# A nanobody against a winged helix-turn-helix protein

The starting design is a nanobody (VHH) that lies against its target with CDR3, part of CDR1 and a patch of framework. The target is a winged helix-turn-helix domain-containing protein from an Actinomycetes bacterium, possibly just one domain of it.

Target: MDGQSAELTPTEFKLLYTLAQQPGRVATRDELLQKIWGRRETHRDRTVDVFVGRLRDKIDRRASKHTFVQTRYGVGYKLEAVPK

Starting design: QVQLVESGGGLVQPGGSLRLSCAASGFTGIFDLTNWYRQVPGQGLEWVTSINSGGNPSYADSVKGRFTVSRDNPKSTVSLQMNSLKPEDTGVYYCMALDDGDYYSLHWGQGTQVTVSS

Predicted starting complex, target first:
Amino acid sequence: MDGQSAELTPTEFKLLYTLAQQPGRVATRDELLQKIWGRRETHRDRTVDVFVGRLRDKIDRRASKHTFVQTRYGVGYKLEAVPK
Amino acid sequence: QVQLVESGGGLVQPGGSLRLSCAASGFTGIFDLTNWYRQVPGQGLEWVTSINSGGNPSYADSVKGRFTVSRDNPKSTVSLQMNSLKPEDTGVYYCMALDDGDYYSLHWGQGTQVTVSS
Repeated sequence: MDGQSAELTPTEFKLLYTLAQQPGRVATRDELLQKIWGRRETHRDRTVDVFVGRLRDKIDRRASKHTFVQTRYGVGYKLEAVPK
Repeated sequence: QVQLVESGGGLVQPGGSLRLSCAASGFTGIFDLTNWYRQVPGQGLEWVTSINSGGNPSYADSVKGRFTVSRDNPKSTVSLQMNSLKPEDTGVYYCMALDDGDYYSLHWGQGTQVTVSS
């Protein structure tokens, strides 16, 4: 066992839920922005990145052996357990 | 605080079957999403299957046709029927659940060992 239980904000929950429905598949930042915040990506829109950081603080920082939220640089994010 | 408990692991021969269960102590609702992961020796955690609150399952390619995830709403459990087990299915199986009940939460179980001897 490596993951830890966590209380999430509603937005963090929706973000995690969205990634967890298709584990291992990269969701683009635009897809996440649309699905979670209902808008298109605009110049310098860091909303997804900020909330991924918050989600990582709650699940990846607390896990002892794995990180779960992975970055595909230039594309987006996925849920995939990777050894620390 | 809700705790998930997996059960049903054990030692079986190749081709055998096991049925795992994931239940929450002190919780009788339905999780928004329940995932099964496994930790195979020499590798990290691998996603195995998911089932959402509507009972719609999804499966990793490596287990399709052999594993069936289901829920038993009266018992508030999620079960994983594993048939045609292979040595590469050996590992510790964990359930993880997302719940938006009283507060939005993520829960992990402690795991149950599955060993398929060649």

All structures here are computed models, and the binding outcomes are predicted from them rather than measured. Numbering runs sequentially along each chain, without an antibody scheme.

In the binder's CDR3, Y104 and L106 form backbone hydrogen bonds with target L8 and A6, while L98 rests on the target's helical residues F13, L16 and Y17. CDR1 meets the same helix through binder D32 and L33. Framework residues, including L45 and W108, cover the target's N-terminal stretch and the area around its F68.

Each round alters the working design, the best one so far.

## CDR3 along the target's backbone

What does N35T/Y103N do to the starting design? Predicted binding is weaker. Binder N35 only grazes target A20 and P23, while Y103 lies against target E7. The variant has no reliable modelled placement, so the loss cannot be traced to either substitution, and neither is kept.

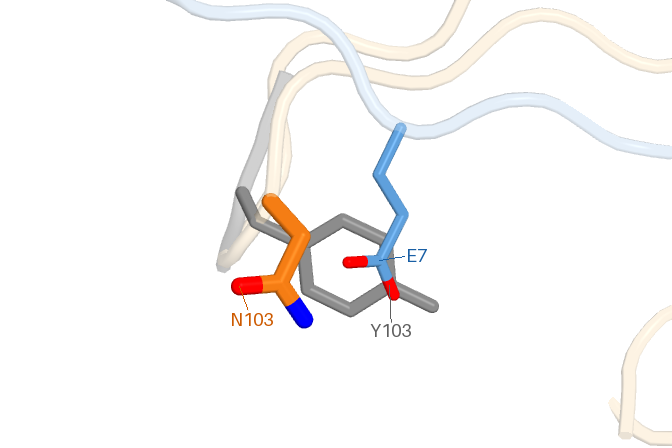
Y103N beside target E7, with the old side chain gray, the new one orange and the target blue. These views use one predicted model apiece and draw its polar contacts as dashes; a bond that most other predictions lack is treated as absent in the text.

How does Y103R fare alone? Predicted affinity is about level, and the working design stays as it is. Arginine keeps the contact with target E7 and adds a salt bridge, while binder Y104 slips off target T9. The charge pair may only repay the cost of shedding water.

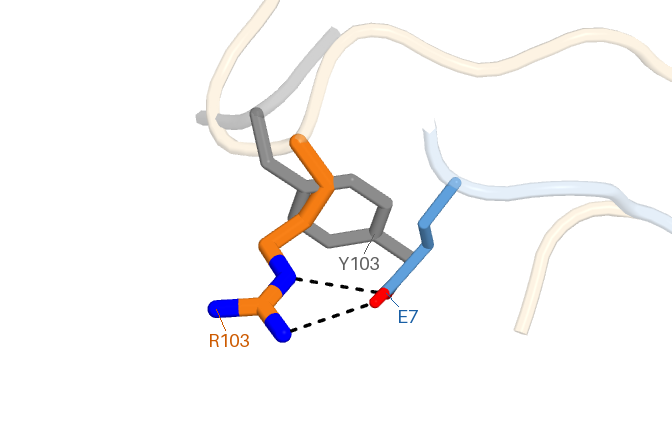
Y103R beside target E7.

What follows from Y104F/S105I/L106V? The modelled interface deteriorates, and the set is dropped. The backbone hydrogen bonds survive, but F104, lacking the hydroxyl, leaves target T9. I105 remains marginal, V106 adds contacts with target A6 and L8, and binder L33 reaches target Q21. These contacts do not clearly explain the decline.

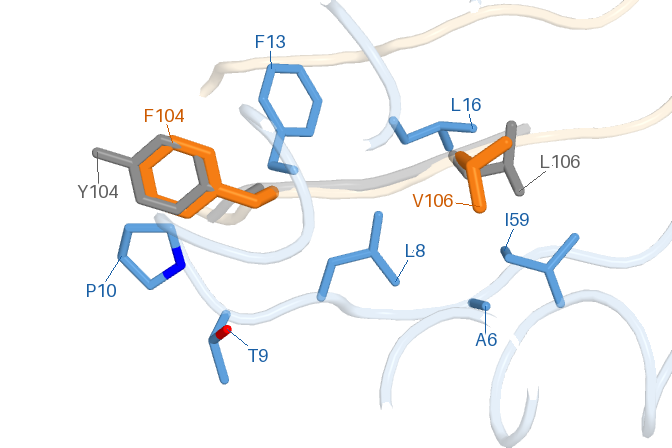
Y104F/L106V among target A6, L8, T9, F13, L16 and I59.

And L106H? Predicted binding is much weaker, so leucine stays. It sits against target L16 and I59, whereas the histidine variant finds no dependable pose. A polar ring probably suits these aliphatic neighbours poorly.

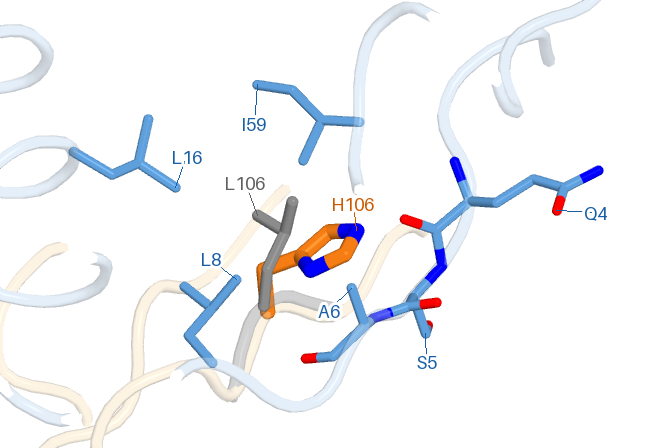
L106H, overlaid on the earlier pose, near target A6, L8, L16 and I59.

## The helical face and its neighbours

What happens with L98E/Y103G? Predicted affinity is far lower, the binder's placement becomes uncertain, and the pair is discarded. Glutamate would bring a charge where L98 meets target F13, L16 and Y17, a likely penalty. Glycine also removes the side chain lying on target E7, so the blame may be shared.

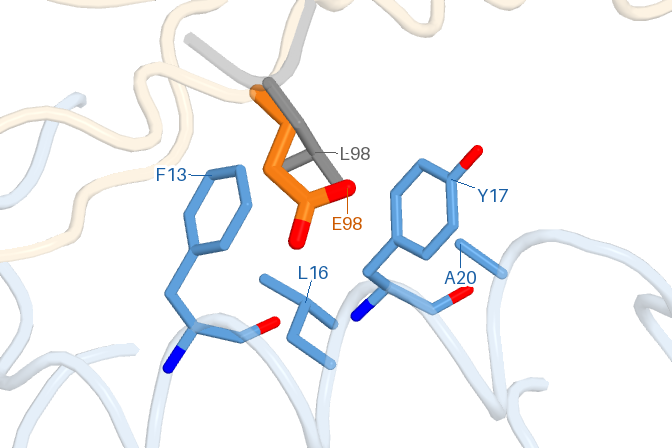
L98E, overlaid on the earlier pose, facing target F13, L16, Y17 and A20.

How does the design respond to D32A? The modelled interface improves, and A32 enters the working design. Aspartate lies against target F13 and Y17, while alanine touches only Y17; binder Y104 also loses target T9. Removing a carboxylate from beside aromatic rings plausibly outweighs the lost contact.

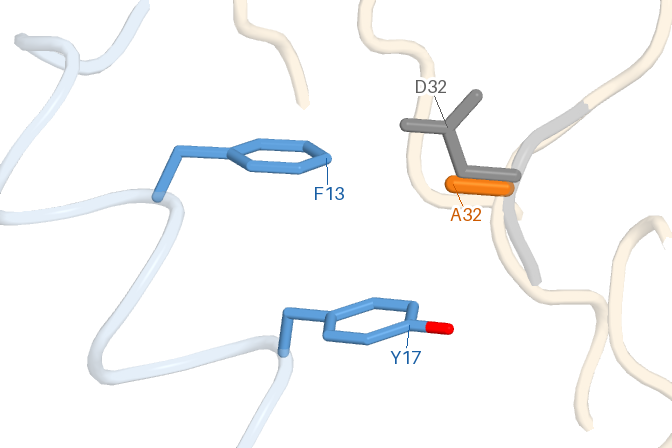
D32A next to target F13 and Y17.

What does D99H/L106M bring? Predicted binding is stronger, and both substitutions are carried forward. Position 99 only brushes target F13 before and after. M106 keeps the backbone bond to target A6 and touches target L16 and I59, where the working design's leucine reaches just L16. Flexible methionine may fit this hydrophobic spot better, though its effect is not isolated. The gain comes despite binder L45 losing its hydrogen bond to target H66, and binder Y103 leaving target E7.

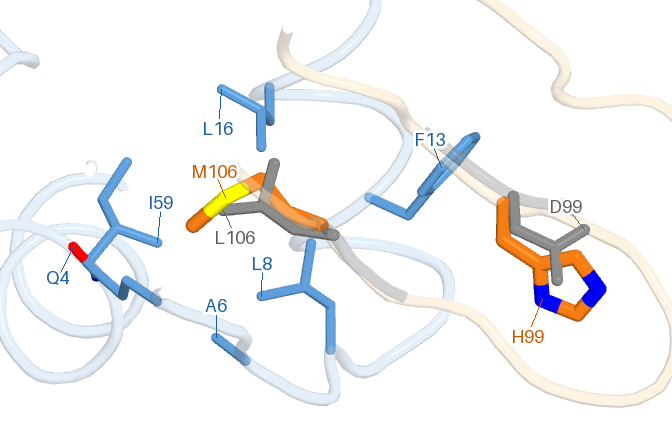
D99H/L106M with target A6, F13, L16 and I59.

Where does L98E/H99L lead? The modelled interface deteriorates sharply, and the pair is set aside. No trustworthy pose emerges. Since H99 hardly meets the target, the likelier cause is again a charge replacing leucine against target F13, L16 and Y17.

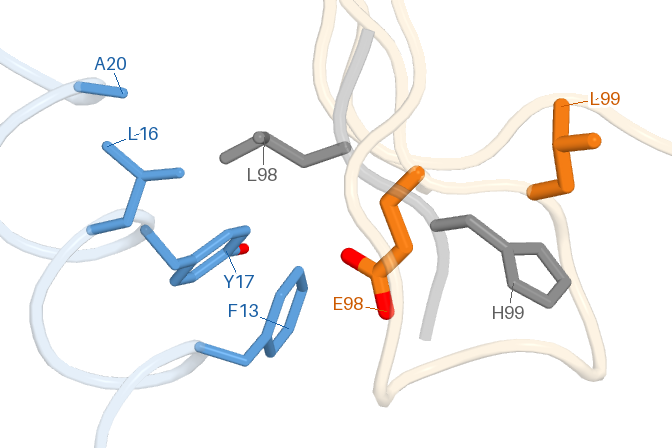
L98E/H99L facing target F13, L16, Y17 and A20.

What is the effect of L33F/M106T? Predicted affinity is much lower, so neither is adopted. Binder L33 now spans target Y17, A20 and Q21, where phenylalanine may be too bulky. Threonine would offer target L16 and I59 a shorter, more polar partner than methionine. Without a credible pose, both explanations remain guesses.

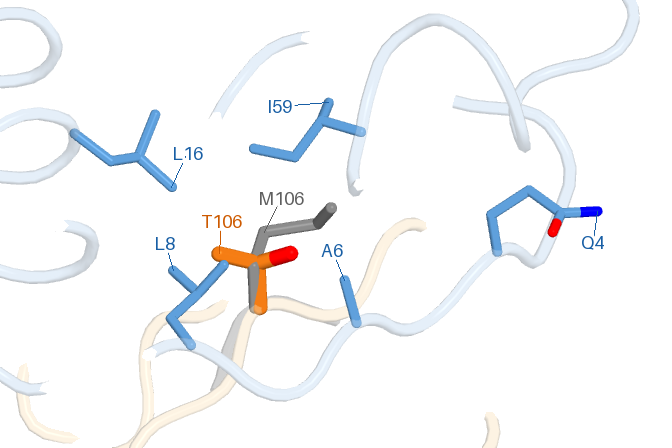
M106T near target A6, L8, L16 and I59.

How about L33F/Y104L/S105L? Predicted binding is far weaker, the complex cannot be placed with confidence, and the working design stands. Besides possibly crowding position 33, the set removes the binder ring that covers target L8, P10 and F13. S105 has little contact to lose, but the effects cannot be separated.

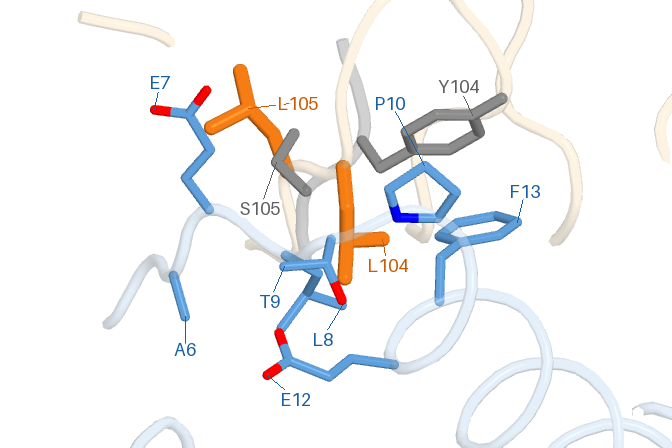
Y104L/S105L, overlaid on the earlier pose, along target E7, L8, P10 and F13.

What does L98I do by itself? Predicted affinity is far lower, and leucine is retained. Isoleucine holds target F13 and L16 but misses Y17. New contacts, from binder A32 to target F13 and binder G109 to the backbone of target M1, do not compensate. Since these side chains are isomers, shape seems to matter here as well as hydrophobicity.

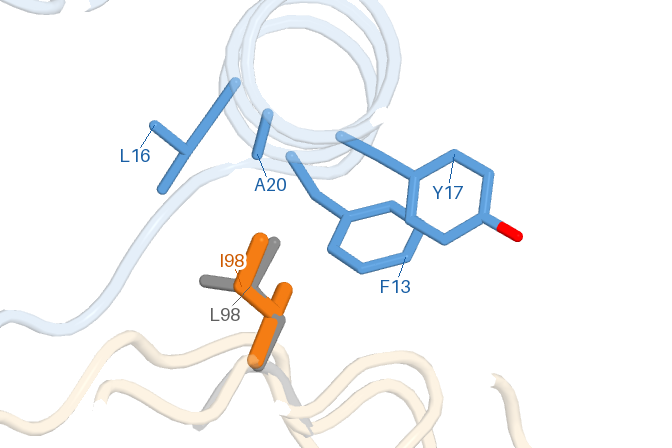
L98I against target F13, L16, Y17 and A20.

How does L33I/N35Q/L98F compare? The modelled interface deteriorates greatly, and the set is rejected. F98 keeps leucine's partners and adds target A20, whose backbone also gains a hydrogen bond with binder Q35. However, I33 gives up target A20 and Q21, keeping only Y17. The larger ring may crowd out CDR1, or isoleucine may fit poorly.

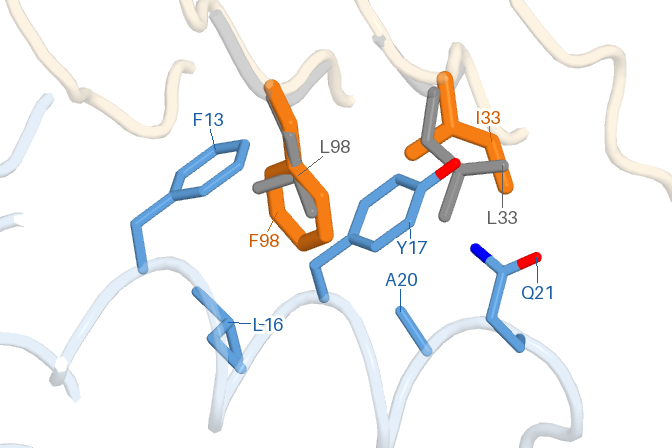
L33I/L98F with target F13, L16, Y17, A20 and Q21.

What comes of L33N/M96V? Much weaker binding is predicted, with no well-defined pose, and both are left behind. Binder M96 has no lasting target contact, though it could support the loop. Asparagine puts a polar amide where L33 covers target Y17, A20 and Q21, probably sacrificing nonpolar packing.

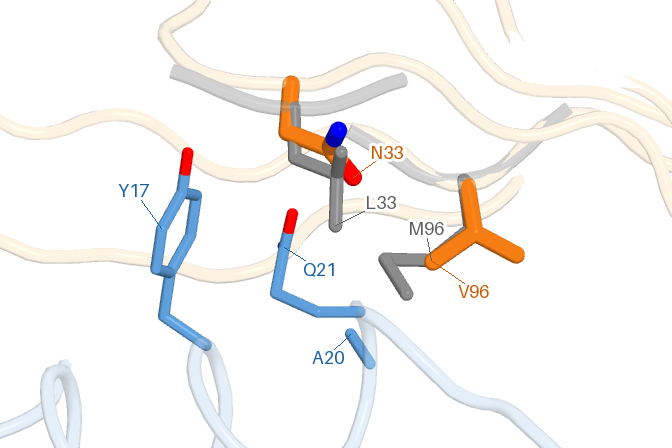
L33N/M96V with target Y17, A20 and Q21.

What if A32D/M106L restores the starting residues at those positions? Predicted affinity is much lower, so A32 and M106 remain. D32 again meets target F13 as well as Y17, consistent with an unwelcome charge there. L106 has the same partners as methionine, including target I59, so that contact alone cannot explain any advantage of M106.

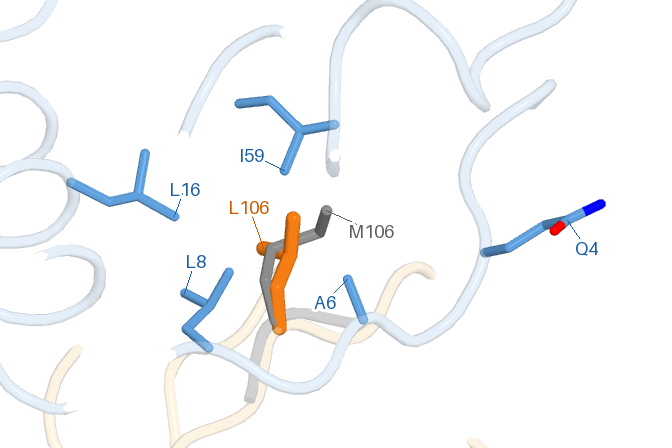
M106L among target A6, L8, L16 and I59.

## Around target L8 and F13

What results from S50G/H99Q/S105A? The modelled interface improves, and this becomes the working design. G50 gives up serine's faint touch on target A20. Q99 still skims target F13, A105 still skims target A6, E7, L8 and F13, and binder Y103 regains target E7. These small shifts do not explain the gain or single out a substitution.

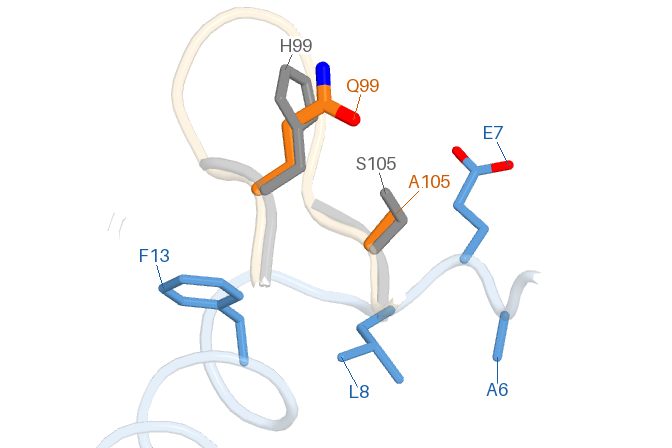
H99Q/S105A near target A6, E7, L8 and F13.

What does G29S/Y104F change? Predicted binding is weaker, and the pair is not kept. Position 29 makes no persistent contact either way. F104 retains its backbone bond to target L8 but loses target T9. The hydroxyl may help, yet Y103R and D32A lose that same contact without a net penalty, and S29 could instead alter CDR1's shape.

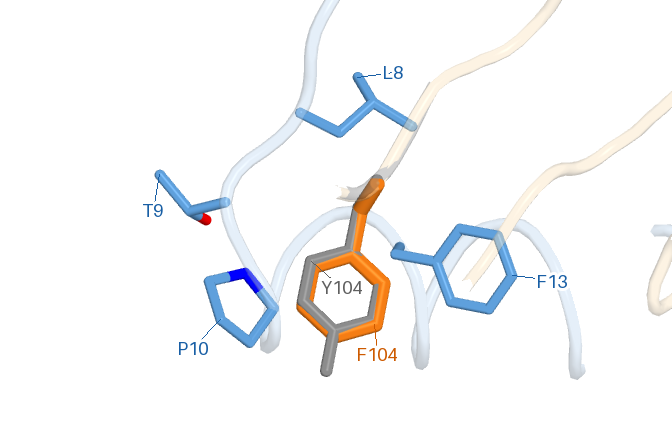
Y104F beside target L8, T9, P10 and F13.

## The interface as a whole

The best design carries D32A/S50G/D99Q/S105A/L106M. Its predicted binding is far stronger than the starting design's, and its interface is modelled with confidence.

Final design: QVQLVESGGGLVQPGGSLRLSCAASGFTGIFALTNWYRQVPGQGLEWVTGINSGGNPSYADSVKGRFTVSRDNPKSTVSLQMNSLKPEDTGVYYCMALQDGDYYAMHWGQGTQVTVSS

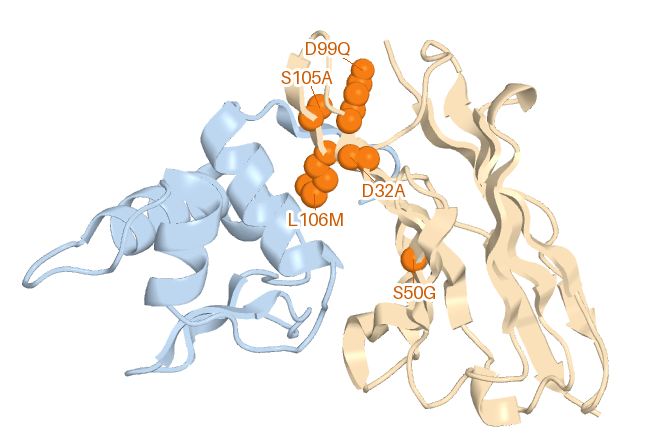
The final complex, with the target pale blue, the binder pale orange and side chains that differ from the start as orange spheres.

The predictions favor closely fitted nonpolar side chains on the target's helix: leucine at binder 98 against target F13, L16 and Y17, leucine at 33, and small, uncharged alanine at 32. Along CDR3, they favor tyrosine at 104 and methionine at 106, backbone-bonded to target L8 and A6. The preferences at 33 and 104, and for methionine over leucine, rest on combined substitutions. Framework L45, W47, Y94 and W108 add hydrophobic contact, though alternatives there are untested.

The models argue against charge at binder 32 or 98, polar side chains at 33 or 106, and beta-branched or aromatic replacements for L33 and L98. An added salt bridge to target E7 brings no predicted gain.